# Side-chain replacements in a nanobody against a RidA family protein

The target is a RidA family protein from Pseudomonadota: MPKEIIHSQSAPTTGFTNQNTPSPLAQAIRAGDFLYVSGQGPLNPETKEVVSEDIREQTVQVLTNLRSVLEAGGATMAQVVNMRVCLRDVADFPAFNETFREFMQGEKTTRTCTGGTPHRKGVNVEVDCVAYLG

The starting binder is a nanobody (VHH) of 122 residues: EVQLLESGGGEVQPGGSLRLSCAASGSGFDTATMSWYRQAPGKQREWVSTILRDGITVYAESVKGRFTISRDNAKNTLYLQMSSLRAEDTAVYYCARRDYPPDPSKPANTYWGQGTLVTVKP

Predicted complex (target, then binder):
Amino acid sequence: MPKEIIHSQSAPTTGFTNQNTPSPLAQAIRAGDFLYVSGQGPLNPETKEVVSEDIREQTVQVLTNLRSVLEAGGATMAQVVNMRVCLRDVADFPAFNETFREFMQGEKTTRTCTGGTPHRKGVNVEVDCVAYLG
Amino acid sequence: EVQLLESGGGEVQPGGSLRLSCAASGSGFDTATMSWYRQAPGKQREWVSTILRDGITVYAESVKGRFTISRDNAKNTLYLQMSSLRAEDTAVYYCARRDYPPDPSKPANTYWGQGTLVTVKP
């Protein structure tokens, strides 16, 4: 049962060290009934720039990017079963969490949210996820 | 071609209300992500609010509870209802449209209006 590489033009491609080297990552991989989505930052997919320094705006963009990759893989946000969230500053958790709640509109998932340093300058939140297609 | 035109700005007393409008031309308004930004003199442009194609709204902390973003897809118009206005809300307010998902056949997928001035008197 081979894995399938998934790509969306509506979400950023990430994992570059520089613009001249191909990324070692797929945006997502389907393996059987599961879709594994690489971490998304709050990049505008057209400009490839971080949308702002505001955590609420960044959260909306991250979740929108995740949704675009999920849709390219044939999944919806309602099928997400796990998310991992990295916040540059854990003091942003209340604002992040409120925005997350509003975006998910009642859909439930498992989630781990930790502090850390996303590698890209200006990124205050990064999220990956796994969806179940079955 | 997408063009955005803001209106509804003006002078208001503290505690007052204004409703901003942003008329969009061109196709694709109903699936676009629409936002308001503002820029006070000498300050960087700051995000105010966003409304997604499916009606999800998000607000900057400084305006939450006082401003309401909405859209009318039949009229291709974005709105910002502002209430309980304060001196710190004085700024030029900009409408922003991002086509989402981006259409690679188009030369641009992010568009800005020219702005409308809101002045809250001291």

The site spans two helical stretches of the target, Arg56 to Ala72 and Glu98 to Phe103, with neighbouring loops around Ser10, Glu46 and Gln105. In the starting design, the binder's CDR2 and adjacent framework lie against the helices, while CDR3 extends to the loops. Numbering is sequential along each chain and follows no antibody scheme.

All structures and binding outcomes described here are computed rather than measured. Each candidate carries one replacement and is compared with the baseline, the best design up to that point.

## D54S

For D54S, the prediction is that binding deteriorates. Asp54, in the binder's CDR2, forms a salt bridge with target Arg67, whereas the serine variant cannot be placed on the target with confidence. A neutral hydroxyl is a poor substitute for a carboxylate, which suggests that Arg67 needs a negative partner nearby. The starting design remains the baseline.

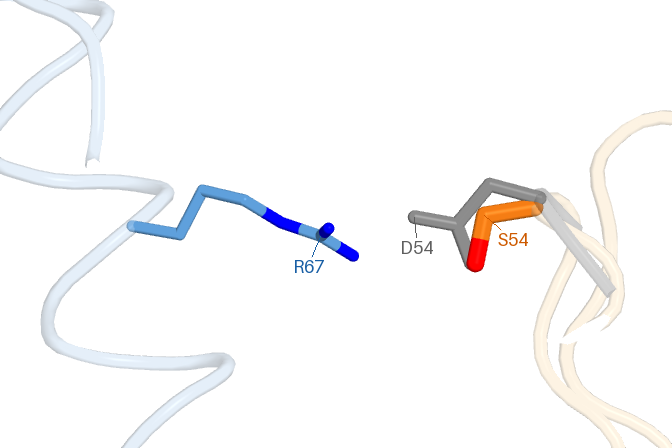
D54S beside target Arg67, with the variant laid onto the earlier pose, the old side chain in gray, the new one in orange and the target in blue. In every panel, a dashed line is a polar contact in that particular model; some don't hold up in repeat predictions, and the text doesn't count them.

## I56T

The replacement I56T is made in CDR2, and the computed outcome is a decline in binding. Binder Ile56 rests against target Phe103 and Gln105; with threonine, no reliable pose emerges. Threonine keeps the branched shape but is shorter and carries a hydroxyl, which probably sits poorly beside an aromatic ring. Ile56 is retained.

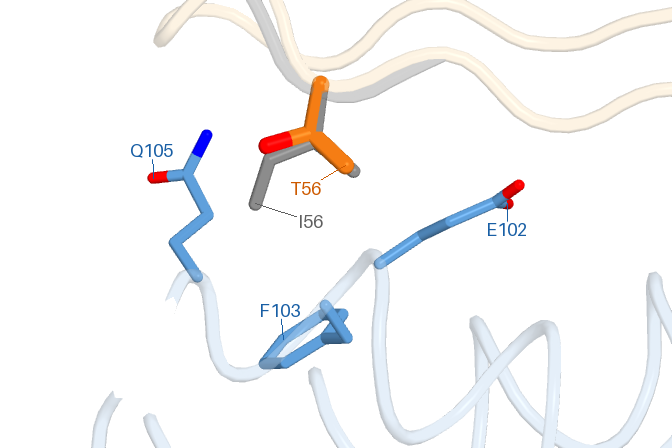
I56T, laid onto the earlier pose, with target Glu102, Phe103 and Gln105.

## N109R

The N109R variant, set against the baseline, is predicted to be a far stronger binder. In CDR3, Asn109 lies against target Glu46 and shares a backbone hydrogen bond with it, while arginine only grazes that residue. A new salt bridge is therefore not the explanation.

The gains appear elsewhere in the loop. Binder Tyr100 hydrogen-bonds to target Gln61, and binder Pro104 makes a main-chain hydrogen bond with target Gln9 and touches Ala72. Packing is lost between binder Pro102 and target Ser10, and between binder Lys64 and target Glu98. The replacement may let CDR3 settle into a better arrangement, and it is carried forward.

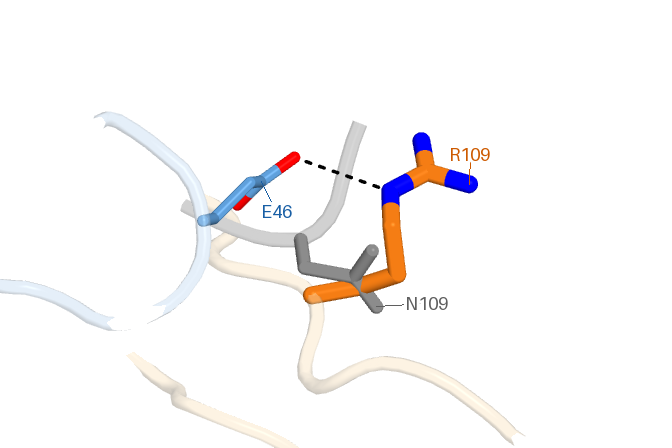
N109R beside target Glu46.

## I56M

With I56M, the binder is expected to bind far less tightly. Methionine keeps no stable contact where isoleucine meets target Phe103 and Gln105, and the pose shifts. Binder Asp54 loses its salt bridge to target Arg67, while binder Trp47 and Val58 part from target Arg56 and Thr99, respectively. A flexible, unbranched chain seems unable to seat CDR2 in the same way, and the baseline stands.

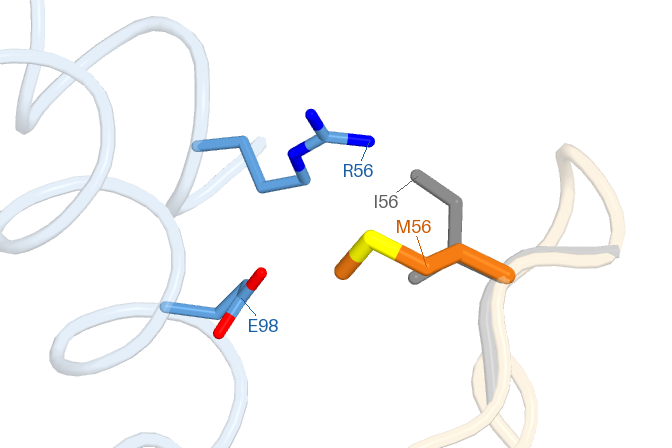
I56M with target Arg56 and Glu98, the old binder laid onto the new pose.

## L52H

The prediction for L52H is that binding deteriorates sharply. Leu52 in CDR2 lies against target Phe103, whereas histidine contacts target Val60 instead. The flat, polar imidazole is plausibly a poorer partner for this hydrophobic patch than an aliphatic side chain. Leucine stays.

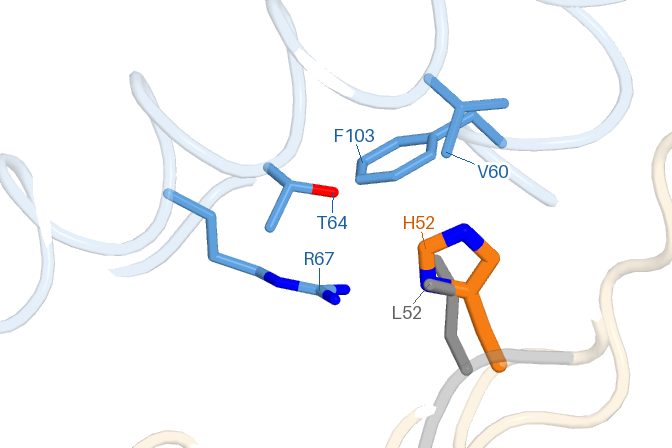
L52H among target Val60, Thr64, Arg67 and Phe103.

## I56W

Introducing I56W leads to a large decline in modelled binding. The isoleucine contacts with target Phe103 and Gln105 give way to a complex too uncertain to interpret. Tryptophan is probably too bulky, implying that hydrophobicity alone does not satisfy this position. The candidate is set aside.

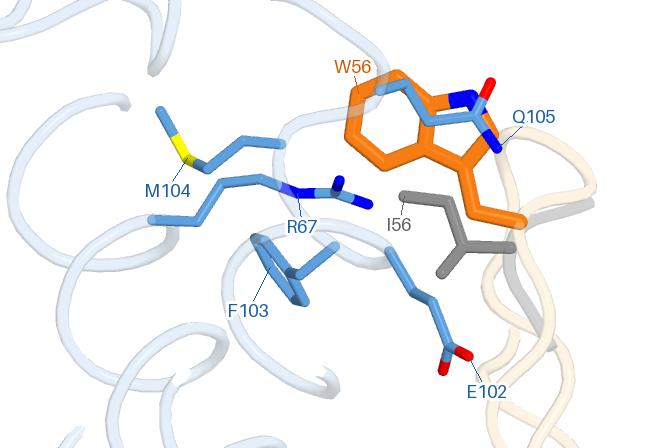
I56W with target Arg67 and Glu102 through Gln105.

## R53Y

Relative to the baseline, the R53Y variant is a much weaker predicted binder. Arg53 in CDR2 forms a salt bridge with target Glu71, although it also lies near the like charge of target Arg67. Tyrosine removes the charge and yields no dependable pose. The attraction to Glu71 may outweigh the repulsion, though the ring could also fit badly. Arg53 is kept.

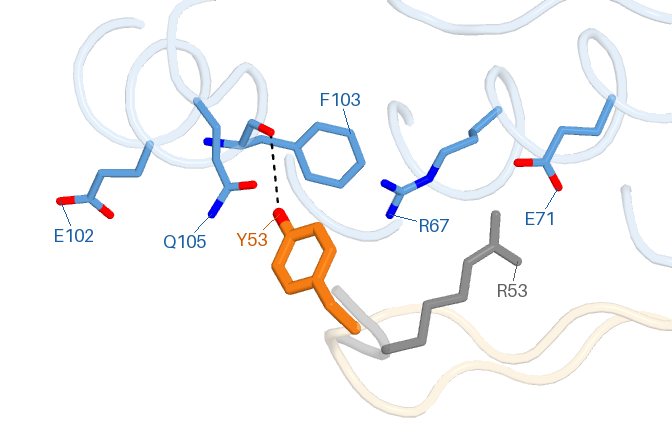
R53Y with target Arg67, Glu71, Glu102, Phe103 and Gln105.

## T33D

With T33D, the nanobody is expected to bind more tightly. Thr33 in CDR1 has no consistent target contact, but aspartate forms a salt bridge with target Arg67, and binder Asp54 gives up its own. Binder Arg53 now packs against Arg67 and binder Lys64 regains its packing with target Glu98, while binder Val58 leaves target Thr99.

Because one salt bridge replaces another, the benefit may come from presenting the carboxylate at a more favorable position. The baseline now carries N109R and T33D.

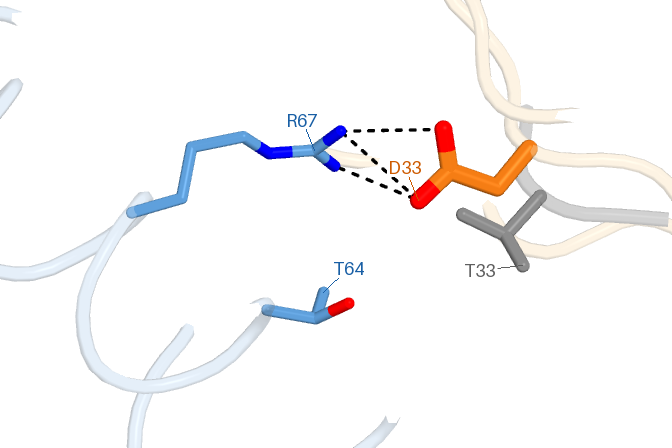
T33D with target Thr64 and Arg67.

## R109K

For R109K, predicted binding holds steady. Lysine, like arginine, makes only glancing contact with target Glu46, and binder Pro107 gains a contact with target Gln9. Either long, basic side chain appears to serve, so the guanidinium group is probably not essential. The baseline keeps Arg109.

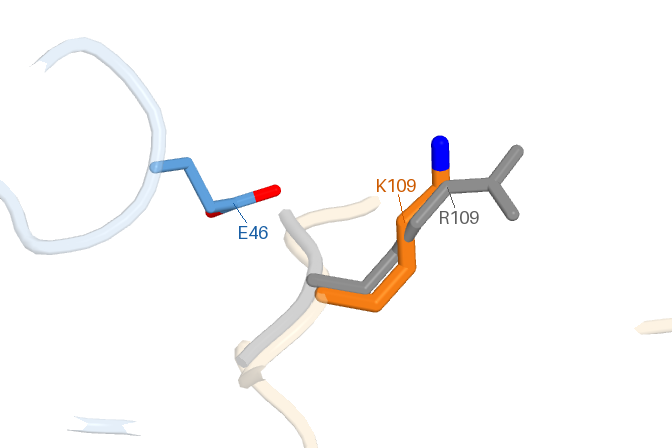
R109K beside target Glu46.

## P101S

The replacement P101S is made in CDR3, and computed binding declines. Pro101 only brushes target Ser10, whereas serine forms a backbone hydrogen bond with it, and binder Pro107 comes against target Gln9. These added contacts do not explain the result. One possibility is that the proline ring usefully restrains the loop. Pro101 is retained.

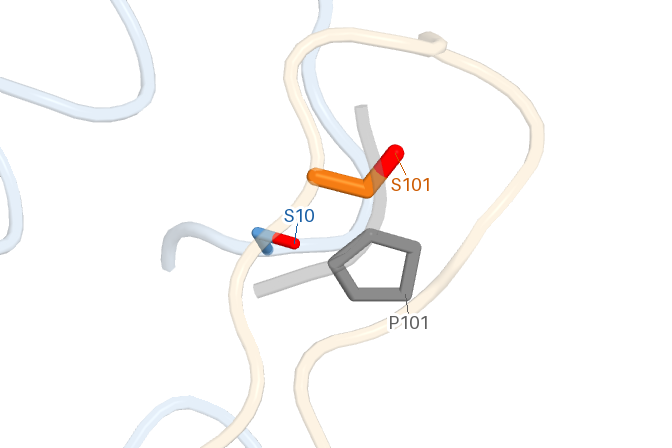
P101S beside target Ser10.

## A108L

The A108L variant is predicted to be roughly equivalent to the baseline. Ala108 in CDR3 packs against target Ser10 and shares a backbone hydrogen bond with it. Leucine preserves both interactions and also reaches target Pro45 and Glu46, while binder Pro104 meets target Ser8.

Against this, hydrogen bonds disappear between binder Tyr37 and target Glu57 and between binder Lys106 and target Ser10, and binder Tyr100 leaves target Thr64. Gains and losses appear to cancel, and alanine stays.

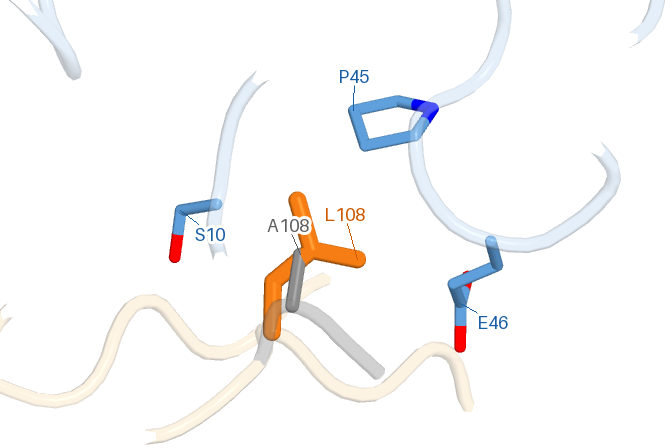
A108L with target Ser10, Pro45 and Glu46.

## R98T

With R98T, the binder is expected to bind about as tightly as before. Arg98 in CDR3 hydrogen-bonds to target Gln61, while threonine has no lasting contact. The bond from binder Tyr37 to target Glu57 also goes, but binder Trp47 and Pro107 gain packing with target Val60 and Gln9, respectively. The lost hydrogen bonds seem either modest in value or readily offset. The baseline is unchanged.

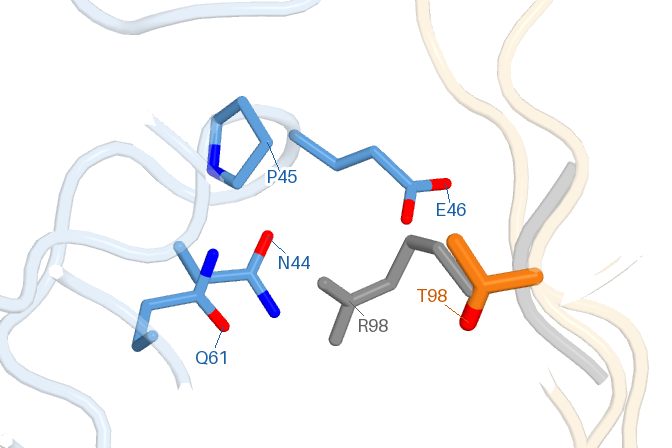
R98T with target Asn44, Pro45, Glu46 and Gln61.

## I56V

In the case of I56V, modelled binding holds steady. Valine keeps the contact with target Gln105 but no longer reaches Phe103, so that contact appears dispensable for this position. Valine resembles threonine in shape but lacks its hydroxyl. Although the two are tested on different baselines, their contrasting outcomes suggest a preference for a nonpolar, β-branched side chain. Ile56 remains.

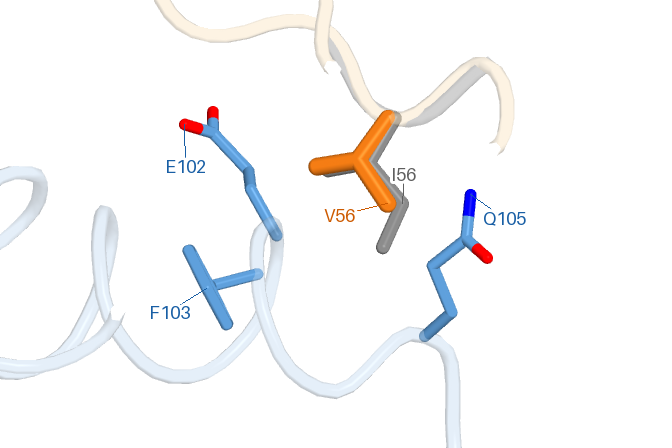
I56V with target Glu102, Phe103 and Gln105.

## P101L

Introducing P101L into CDR3 brings a steep decline in predicted binding. Proline's marginal contact with target Ser10 is lost and leucine finds no stable partner, a difference too small to account for the outcome. Since both a small polar residue and a larger hydrophobic one fare worse, proline's effect on backbone shape is the likelier cause. The replacement is not adopted.

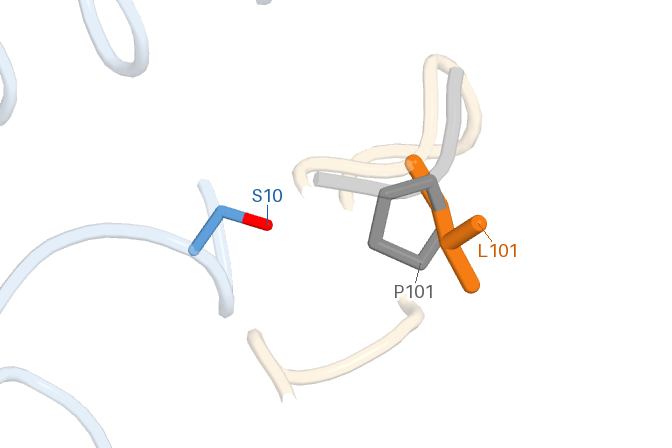
P101L beside target Ser10.

## I56Y

Compared with the baseline, the I56Y variant is computed to be a weaker binder. Tyrosine touches target Gln105 but not Phe103, while binder Val58 and Pro107 gain contacts with target Glu102 and Gln9, respectively. Valine gives up Phe103 without penalty, so the fault more probably lies in the ring's bulk or the absence of β-branching. Isoleucine is again kept.

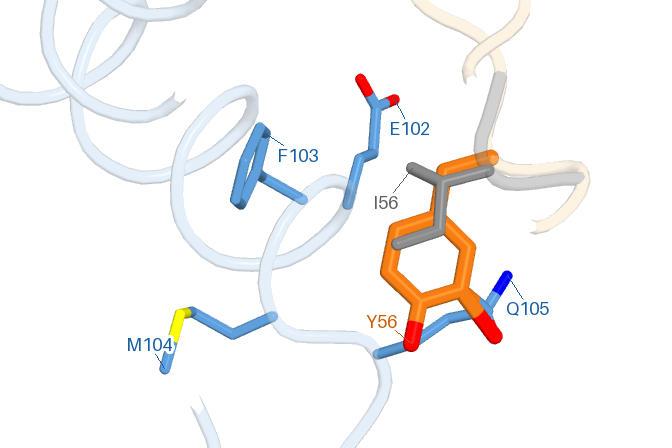
I56Y with target Glu102, Phe103, Met104 and Gln105.

## S105T

With S105T, binding is expected to be about as tight as in the baseline. Serine and threonine at this CDR3 position both merely skim target Gln9. The added methyl group apparently has little to engage or obstruct, and Ser105 stays.

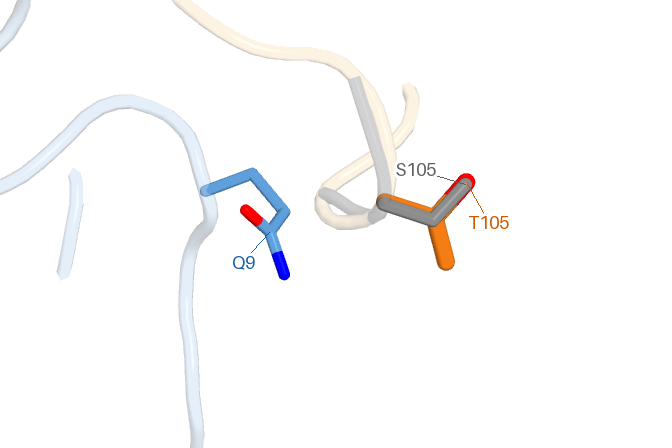
S105T beside target Gln9.

## L52K

For L52K, predicted binding deteriorates severely. Leucine's packing against target Phe103 is exchanged for a hydrogen bond to target Thr64, and the new positive charge lies close to target Arg67. That arginine loses both its salt bridge with binder Asp33 and its packing with binder Arg53. As with histidine, a polar residue seems ill suited here, and repulsion probably adds to the cost. Leu52 is retained.

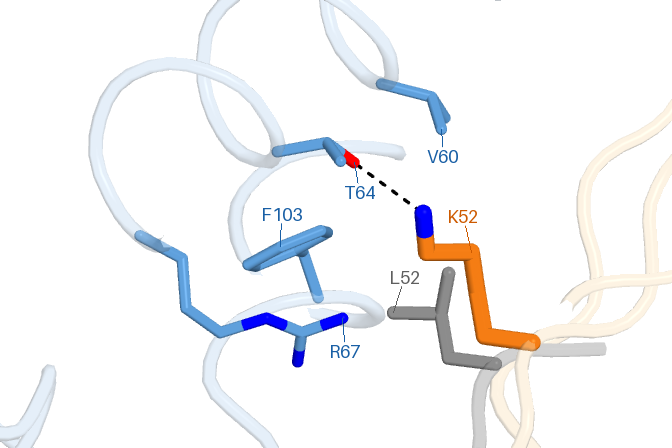
L52K among target Val60, Thr64, Arg67 and Phe103.

## V58F

The replacement V58F is made in CDR2, and the computed outcome is an improvement in binding. In the baseline, Val58 contacts only target Val60. Phenylalanine keeps that contact and extends to target Thr99, Glu102 and Phe103, bridging the two helices. This broader packing appears to outweigh the loss of the salt bridge between binder Lys64 and target Glu102. V58F is carried forward.

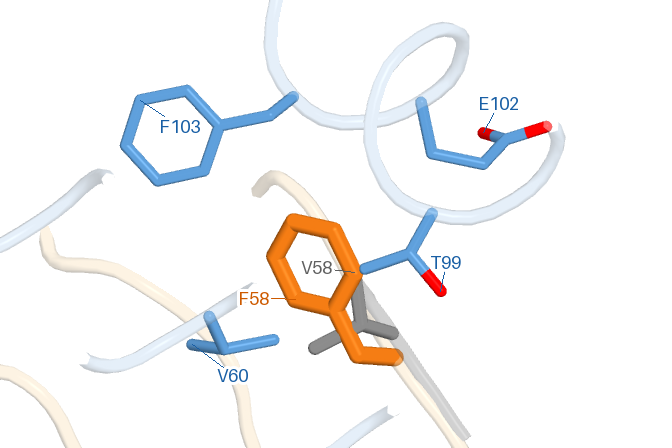
V58F with target Val60, Thr99, Glu102 and Phe103.

## T33D, V58F and N109R together

The highest-ranked design combines T33D, V58F and N109R. It is predicted to bind far better than the starting design, and its interface is modelled with confidence.

Its sequence is: EVQLLESGGGEVQPGGSLRLSCAASGSGFDTADMSWYRQAPGKQREWVSTILRDGITFYAESVKGRFTISRDNAKNTLYLQMSSLRAEDTAVYYCARRDYPPDPSKPARTYWGQGTLVTVKP

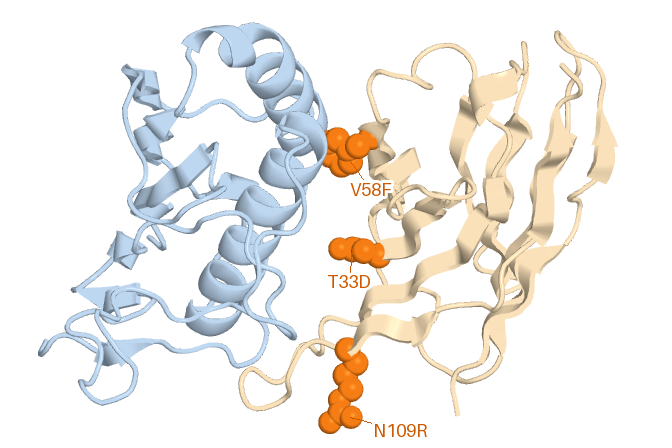
The whole final complex, with the target in pale blue, the binder in pale orange and the side chains of T33D, V58F and N109R as orange spheres.

## What the target asks of a binder

On the helical surface around target Val60 and Phe103, the predictions favor nonpolar side chains sized to their positions. Binder position 58 benefits from an aromatic ring, position 52 prefers leucine to histidine or lysine, and position 56 suits compact, β-branched isoleucine or valine.

Beside this patch, they favor complementary charges: binder Asp33 for target Arg67 and binder Arg53 for target Glu71. Binder Asp54 matters in the starting design, but its value alongside Asp33 is untested. Framework residues Tyr37, Trp47, Glu61 and Lys64 also meet the target, around Arg56, Glu57 and Glu98, although no candidate varies them.

In CDR3, the predictions favor proline at 101 and arginine or lysine at 109. These residues hardly contact the target and may instead shape the loop, in which Pro104, Lys106, Ala108 and Thr110 make backbone hydrogen bonds with target Gln9, Ser10 and Glu46. Binder positions 98, 105 and 108 tolerate the replacements tried.

The choices to avoid are polar residues at binder positions 52 and 56, long or aromatic side chains at 56, and replacement of Arg53 or Pro101. The predictions also argue against leaving target Arg67 without an acidic partner.